# Mutating a minibinder against a DUF1893 protein

The target is a DUF1893 domain-containing protein from an Oscillospiraceae bacterium.

Target sequence: MKATEKAKSLLRDKVTFAAVSENEIYTSEKRGVAPILEKIDSDPEFFNGASVADRVIGKAAAMLLEKYGVAEIYAQVTSEYAIAYLNDKNVGFTYDKRVDHIINRDGTDMCPMEKTVLHISDANEGEKLIRNKIKSMMKG

Starting binder: GEELEELSEEERELLERVLESMEKKVKEGYVDPNFWYYLFSRADFSVEFMKELIKRARELYKEKGYSEILLKVIEIMEEVLKEKEENQ

The predicted pose of the binder on its target:
């Protein structure tokens, strides 16, 4: 089974994020960029060459995965901003459904992470802004 | 009701906000089926949450006579509910 197909098959039950490398399978029930950042923090080389499946991929997640060397991404839902970001990157990208932008939980506005990187093209800057935004949201 | 026993207070508050957001977008004529699918397919919308949301949306349709857009939105919700039940 190809790594991309394996990762996609793991999106079952409560699993929202799955990644397959040569040596390890990583899954998470967390949403947004949290599963990506947590794995980067524990193993910064994990995503290099990995195949990722996620229920929802916005631009922030796309930037982080691309920066850390992901080979392929599958999304059930992705945004126009994520598509635009990945369009000129060496990342295989497939998705089932495309939306204008990722939304917040109740559907009233754009997702804070999507807003944070909306006009950012540099992934290093993107990661800094994403991490800073998360810190500010955790402080309340 | 029995459906209310399965939703926490926090879930009931979220449900009301989702209904308000949905009603606003329907009144604005928003029809993108990918958006509606995305809104309802999120993992934290449990089977029980979706059943209550659909019930409330149907009540809204009966009480306020909303457009064909609301009917399409309800159809998408029912499709998503079926998918969630198949994944249990």
């Amino acid at each position: 089974m190809k790594a991309t197909e394996k990762a996609k098959s793991l999106l079952r039950d409560k699993v929202t994020f799955a990644a397959v490398s040569e040596n390890e399978i990583y899954t998470s029930e967390k949403r947004g960029v949290a599963p990506i950042l947590e794995k980067i923090d524990s193993d910064p080389e994990f995503f290099n060459g990995a195949s990722v499946a996620d229920r929802v991929i916005g631009k922030a997640a796309a930037m982080l995965l691309e920066k850390y060397g992901v080979a392929e991404i599958y999304a059930q839902v992705t945004s126009e901003y994520a598509i635009a970001y990945l369009n000129d990157k060496n990342v295989g990208f497939t998705y089932d459904k495309r939306v204008d932008h990722i939304i917040n939980r109740d559907g009233t506005d754009m997702c804070p992470m999507e807003k944070t990187v909306l006009h950012i093209s540099d992934a290093n800057e993107g990661e800094k802004l994403i991490r800073n935004k998360i810190k500010s949201m955790m402080k309340g | 009701g029995e459906e209310l026993e399965e939703l926490s207070e926090e879930e009931r508050e979220l449900l009301e906000r989702v209904l308000e957001s949905m009603e606003k977008k329907v009144k604005e004529g928003y029809v993108d089926p990918n958006f509606w699918y995305y809104l309802f397919s999120r993992a934290d919308f449990s089977v029980e949450f979706m059943k209550e949301l659909i019930k409330r949306a149907r009540e809204l349709y009966k009480e306020k006579g909303y457009s064909e857009i609301l009917l399409k939105v309800i159809e998408i919700m029912e499709e998503v509910l079926k998918e969630k039940e198949e994944n249990q």

All structures and binding outcomes here are computed predictions, and experiments might show otherwise.

## 1. Y37W, F45N

Binder Tyr37, in helix 3, rests on target Val77 and Lys97, while loop residue Phe45 grazes target Arg105. The predicted change in binding is a large increase, and this mutant becomes the incumbent. Trp37 keeps both partners, and Asn45 hydrogen-bonds to Arg105. A broader ring and a polar partner for arginine could each contribute.

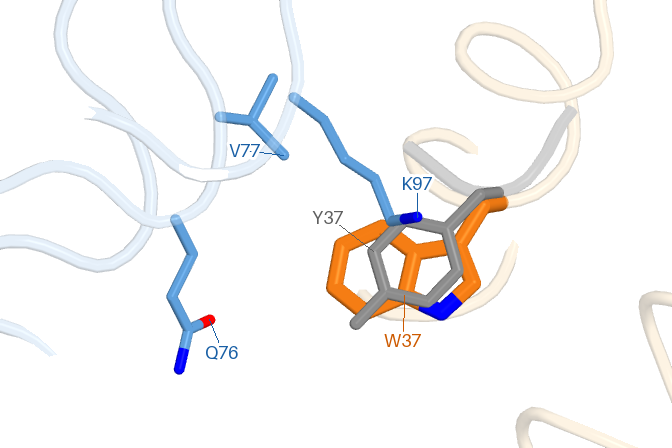
Y37W beside target Gln76, Val77 and Lys97, with the old side chain gray, the new one orange and target residues blue. In every panel, a dashed line is a polar contact in that particular model; the text counts only contacts that most of the models share.

## 2. R42F, N87M

Binder loop residue Arg42 hydrogen-bonds to the target's Asn104 backbone and lies against Arg105, despite their like charges. Binder Asn87, in helix 5, brushes target Asp13. At first pass, the pair seems to hurt predicted binding badly. No reliable pose emerges, so neither mutation can be singled out.

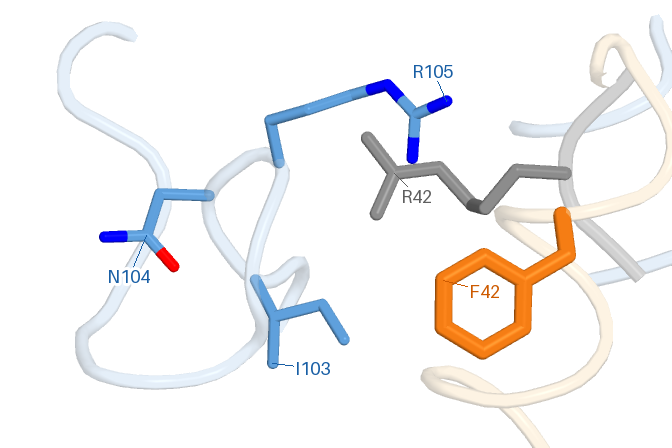
R42F, overlaid on the earlier pose, with target Ile103, Asn104 and Arg105.

## 3. L14E, K25L, R42E

In binder helix 2, Leu14 contacts target Arg105 and Asp106, and Lys25 skims target Gly107. Binder Arg42 holds the target's Asn104 backbone. Benchmarked against the incumbent, this mutant ranks far lower for predicted binding. Its placement is uncertain, though Glu14 could be repelled by Asp106.

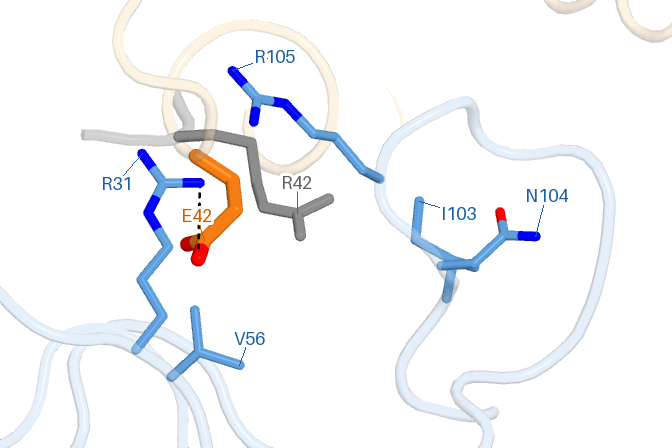
R42E with target Arg31, Val56 and Ile103 through Arg105.

## 4. R17L, R42N

Binder Arg17, in helix 2, forms a salt bridge with target Asp106, and binder Arg42 contacts target Asn104 and Arg105. The binder with both mutations is predicted to underperform the incumbent. Leu17 still touches Asp106 and Asn42 still touches Arg105, but the salt bridge and backbone hydrogen bond are gone. Either loss could matter.

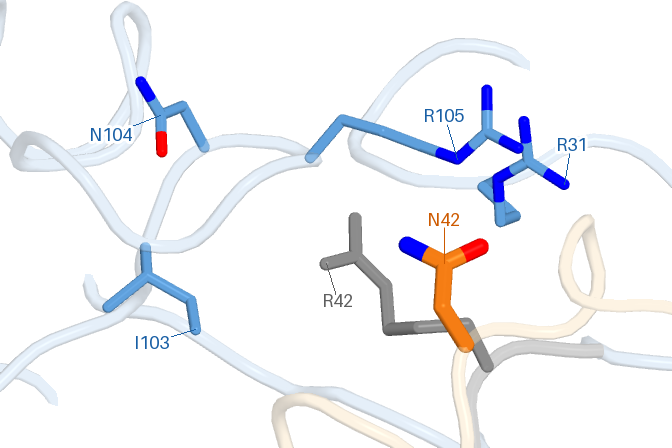
R42N with target Arg31, Ile103, Asn104 and Arg105.

## 5. Y30F, R42F, N87M

Binder Tyr30, in a loop, and Asn87 lightly touch target Asp100 and Asp13 respectively, while binder Arg42 lies against target Arg105. The computed binding outlook is strongly negative. The pose is again unresolved, so adding Y30F does not rescue mutant 2.

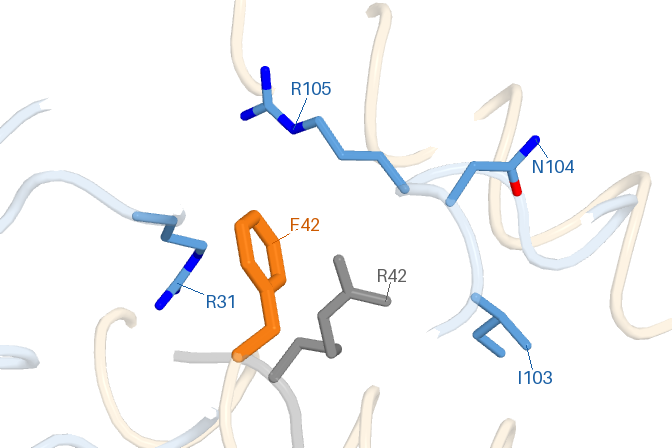
R42F beside target Arg31, Ile103, Asn104 and Arg105.

## 6. L14Y, Q88H

Binder Leu14 sits against target Arg105 and Asp106, and the binder's terminal Gln88 has no lasting contact. My read of the prediction is a probable loss in affinity. Tyr14 adds a hydrogen bond to the Arg105 backbone, but binder Asn45 loses its bond to that residue, and His88 remains free. The larger ring may disturb how Arg105 sits.

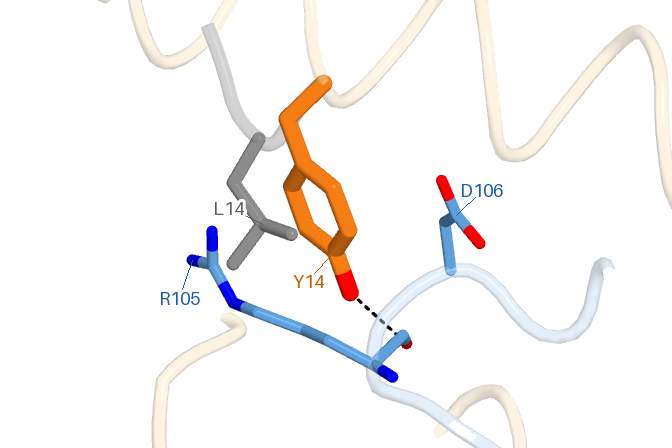
L14Y with target Arg105 and Asp106.

## 7. F35D, N45S

Binder Phe35, in helix 3, covers target Ile103, and binder Asn45 hydrogen-bonds to target Arg105. The predicted change in binding is a large decrease. There is no dependable pose, but aspartate is a poor partner for isoleucine, and serine may be too short to reach Arg105.

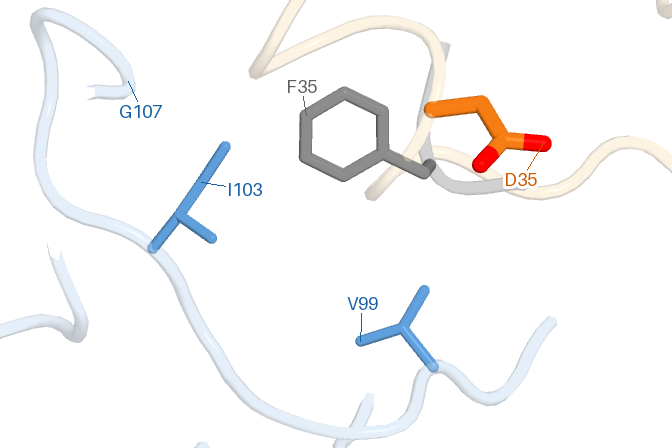
F35D with target Val99, Ile103 and Gly107.

## 8. L14K, S21P

Binder Leu14 contacts target Arg105 and Asp106, while Ser21, also in helix 2, hydrogen-bonds to the backbone of target Asp106 and Gly107. On a quick look, these mutations seem very harmful to predicted binding. The model finds no convincing arrangement. Proline lacks serine's hydroxyl and may kink the helix, while lysine brings positive charge toward Arg105.

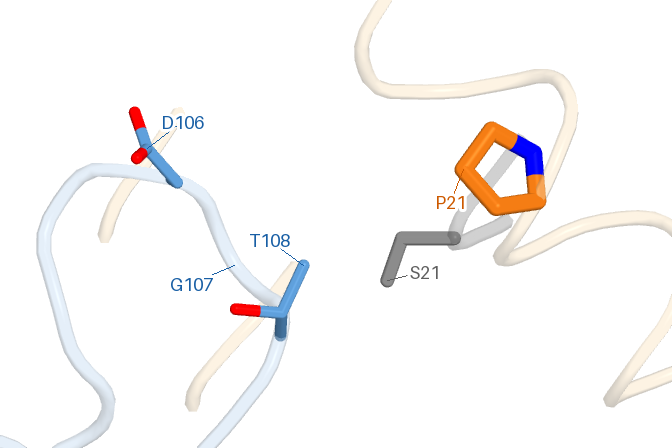
S21P with target Asp106, Gly107 and Thr108.

## 9. D44E, Q88E

Binder loop residue Asp44 forms salt bridges with target Arg31 and Arg105, whereas binder Gln88 has no regular partner. Measured against the incumbent's prediction, this mutant's computed binding ranks far lower. No trustworthy pose explains why. Glu44 preserves the charge, so its extra length may matter, as may the added terminal acid.

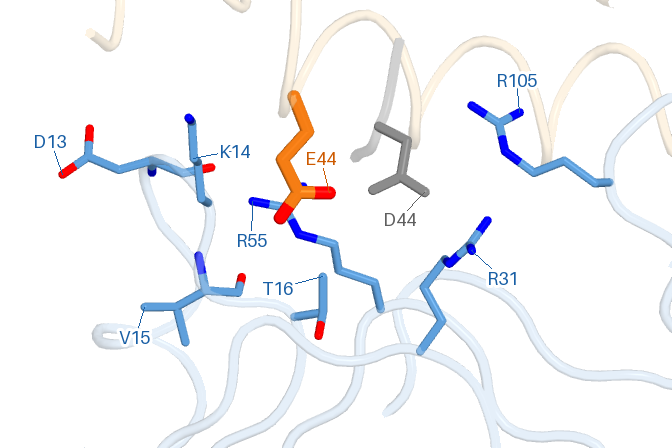
D44E, overlaid on the earlier pose, with target residues including Arg31, Arg55 and Arg105.

## 10. Y30F, Y38H, N87M

Binder Tyr38, in helix 3, nestles among target Val56, Val77, Val99, Ile102 and Ile103, hydrogen-bonding to the Ile103 backbone. Binder Tyr30 and Asn87 graze target Asp100 and Asp13 respectively. This mutant is predicted to outbind the incumbent and replaces it.

His38 keeps all of tyrosine's contacts, Phe30 has no steady partner, and Met87 skims target Leu11 through Asp13 and Arg55. Binder Leu39 now reaches target Asp106 and binder Arg42 bonds to the Ile103 backbone, although binder Ser21 loses its bond to target Gly107. The smaller ring may let helix 3 settle closer, but its effect is not isolated.

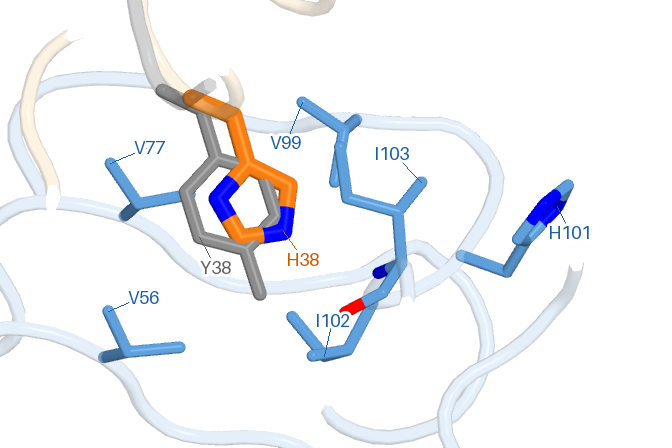
Y38H with target Val56, Val77, Val99 and His101 through Ile103.

## 11. K25L, F35A, N45F

Binder Lys25 brushes target Gly107, binder Phe35 covers target Ile103, and binder Asn45 bonds to target Arg105. The modelled binding outlook is sharply negative. The complex is too uncertain to inspect, but alanine would leave Ile103 less covered, and Phe45 cannot supply asparagine's hydrogen bond.

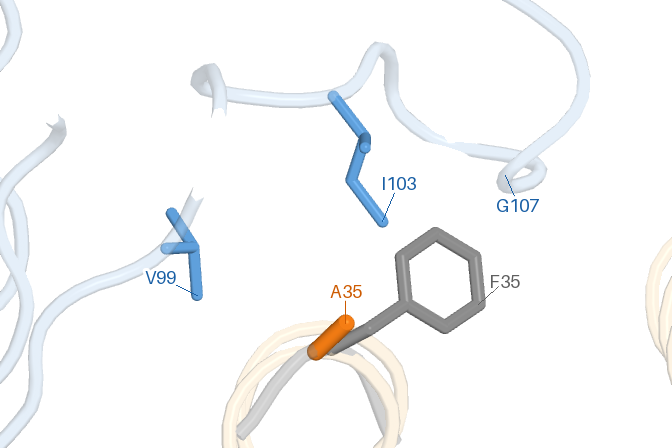
F35A with target Val99, Ile103 and Gly107.

## 12. L14M, R17F, L39G

Binder Leu14, Arg17 and Leu39 all meet target Asp106, with Arg17 forming the salt bridge. Leu39, in helix 3, also contacts target Ile103. I read the prediction as a probable large loss in affinity. No firm pose results. Phe17 cannot pair with the charge, and Gly39 removes a hydrophobic side chain and may loosen the helix.

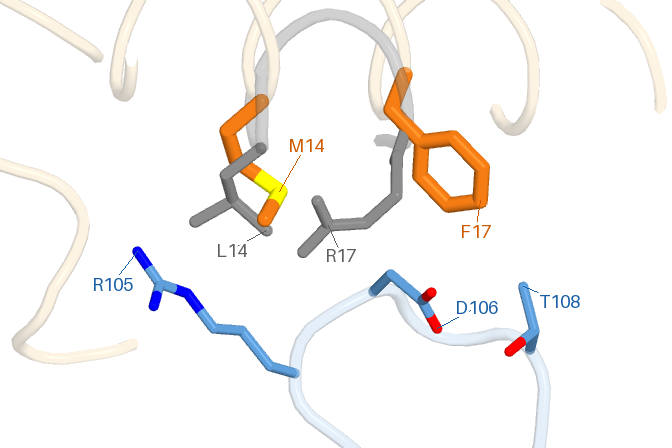
L14M and R17F with target Arg105, Asp106 and Thr108.

## 13. M87R, Q88K

Binder Met87 skims target Leu11 through Asp13 and Arg55, and binder Gln88 now grazes Asp13. The predicted change in binding is about nil, so the incumbent stays. Arg87 lies against the like-charged Arg55, and Lys88 makes no lasting contact. Packing and repulsion may cancel, or this end may contribute little.

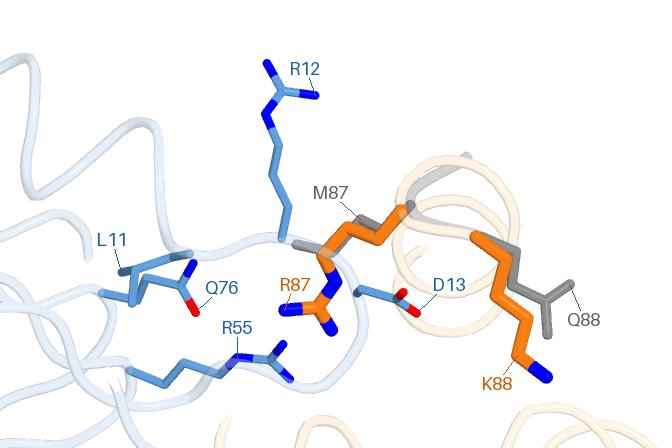
M87R and Q88K with target Leu11, Arg12, Asp13, Arg55 and Gln76.

## 14. L39N, M87Q

Binder Leu39 spans target Ile103 and Asp106, while binder Met87 lightly touches the target around Asp13 and Arg55. At first pass, the pair seems to weaken predicted binding greatly. Asn39 retains only Ile103, binder Arg42 loses its bond to the Ile103 backbone, and Gln87 stays peripheral. A polar amide against isoleucine is the likelier cause.

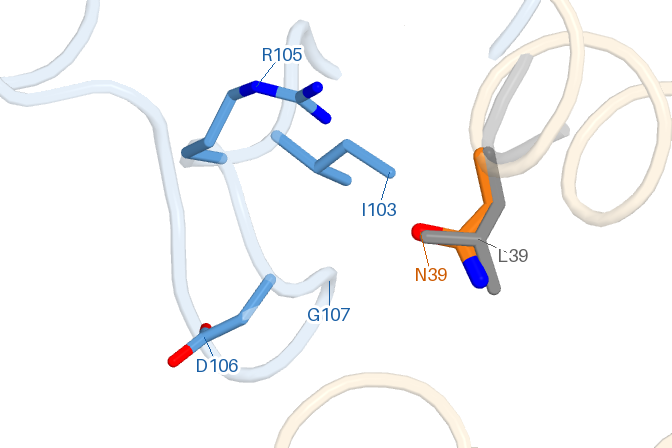
L39N with target Ile103, Arg105, Asp106 and Gly107.

## 15. H38S, L39I, N45Q

Binder His38 fills the target's valine and isoleucine patch, binder Leu39 contacts target Ile103 and Asp106, and binder Asn45 bonds to target Arg105. Compared with the incumbent, this mutant ranks far lower for predicted binding. No credible pose is found. Serine probably leaves the patch underfilled, though altered branching at 39 or extra length at 45 could also matter.

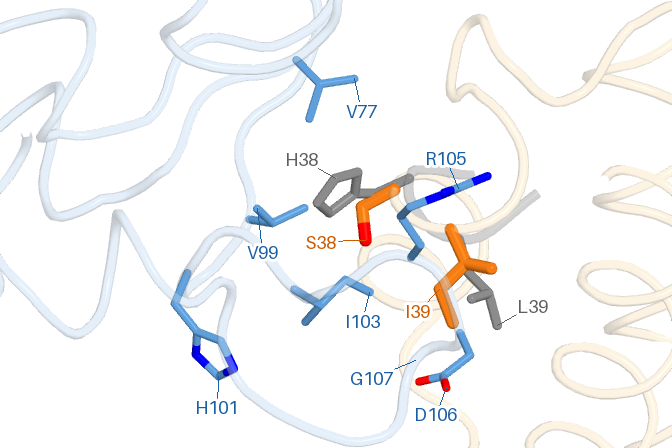
H38S and L39I with target residues including Val77, Val99, Ile103 and Asp106.

## 16. S21T, L39F, D44W

Binder Ser21 bonds to the target's Asp106 backbone, binder Leu39 meets target Ile103 and Asp106, and binder Asp44 pairs with target Arg31 and Arg105. The binder with these mutations is expected to bind less well than the incumbent. Thr21 and Phe39 keep their contacts and add target Gly107, but binder Val18 leaves Asp106. Trp44 offers only a backbone hydrogen bond to Arg31, so the lost salt bridges may outweigh the added packing.

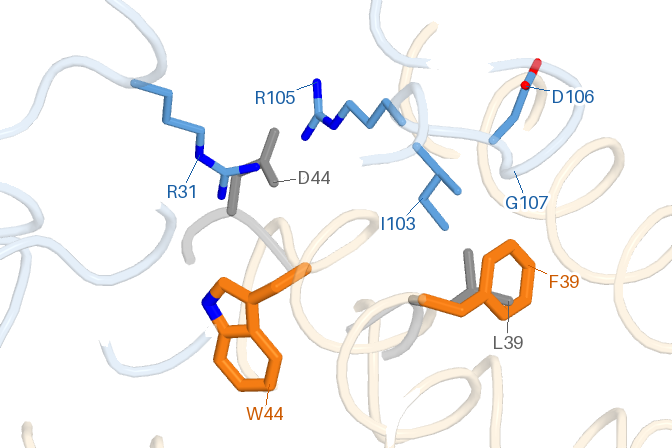
L39F and D44W with target Arg31, Ile103, Arg105, Asp106 and Gly107.

## 17. N34E, R42Y, D44G

Binder Asn34, in helix 3, touches target Lys97 and bonds to the target's Arg98 backbone. Binder Arg42 bonds to the backbone of target Ile103 and Asn104, and binder Asp44 pairs with target Arg31 and Arg105. The predicted binding outlook is strongly negative.

Glu34 only grazes the target, and Gly44 has no steady contact. Tyr42 lies against target Arg31, Val56, Asn104 and Arg105, and the binder loop gains hydrogen bonds to both arginines. These apparently cannot replace the lost anchors.

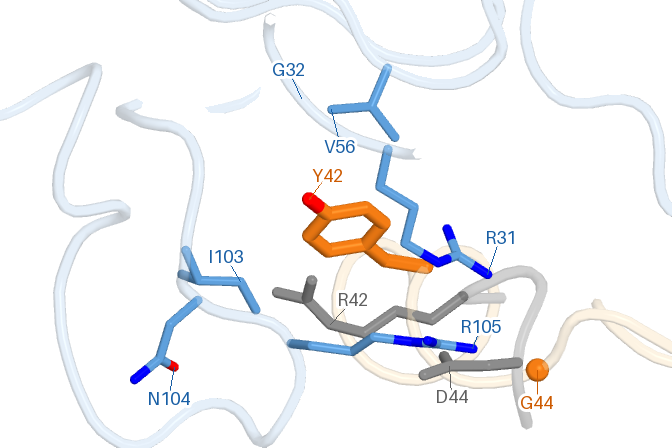
R42Y and D44G with target Arg31, Gly32, Val56 and Ile103 through Arg105.

## 18. R42F, M87Q

Binder Arg42 bonds to the backbone of target Ile103 and Asn104, beside the like-charged Arg105. Binder Met87 skims the target near Asp13 and Arg55. My read of the prediction is a probable gain in affinity, making this the incumbent.

Phe42 lies against target Arg31, Ile103, Asn104 and Arg105, while Gln87 remains peripheral. The ring gives up hydrogen bonds but plausibly relieves repulsion and suits the flat faces of arginines. R42F fared badly in mutants 2 and 5, alongside Tyr38 and Met87, so its value seems to depend on the surrounding sequence.

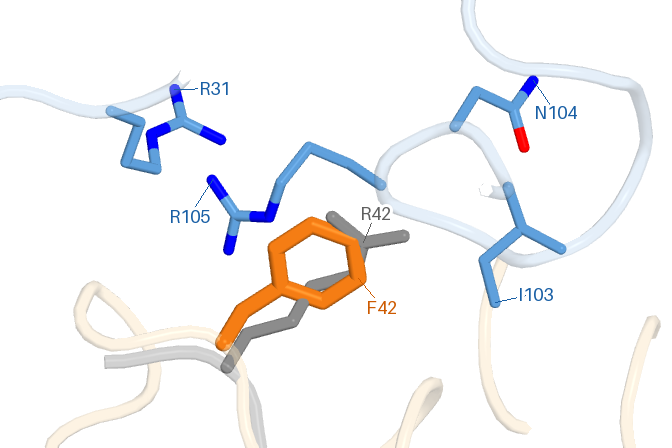
R42F with target Arg31, Ile103, Asn104 and Arg105.

## What the predictions favor

Mutant 18 is the best overall, with a confidently modelled interface and far better predicted binding than the start. It carries Y30F, Y37W, Y38H, R42F, F45N and N87Q.

Final binder: GEELEELSEEERELLERVLESMEKKVKEGFVDPNFWWHLFSFADNSVEFMKELIKRARELYKEKGYSEILLKVIEIMEEVLKEKEEQQ

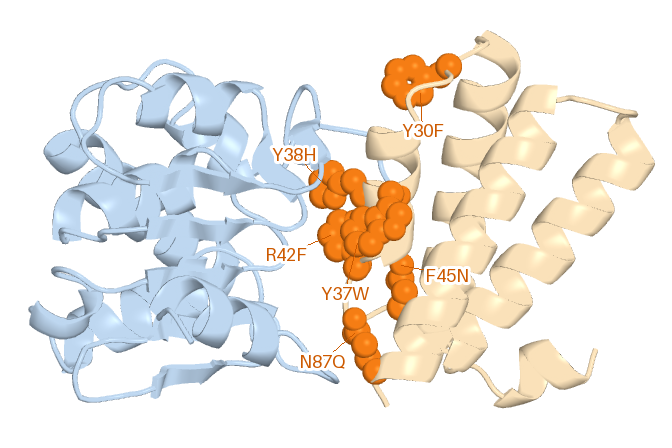
The final complex, with the target pale blue, the binder pale orange and side chains changed from the start as orange spheres.

On the target's hydrophobic patch around Val77 and Ile103, the predictions favor binder Phe35, Trp37, Leu39 and a hydrogen-bonding ring such as His38, with Asn34 securing the target's Arg98 backbone. Target Asp106 is best served by binder Arg17 for charge, Ser21 for a backbone bond, and Leu14 and Val18 for packing. Around target Arg31 and Arg105, they favor binder Asp44, Asn45 and, in this background, Phe42.

They disfavor losing salt bridges, small or polar replacements at binder positions 35 and 39, serine at 38, and proline or glycine in the contacting helices. The binder's C-terminus appears less important. Because every mutant combines mutations, these single-position preferences remain inferences.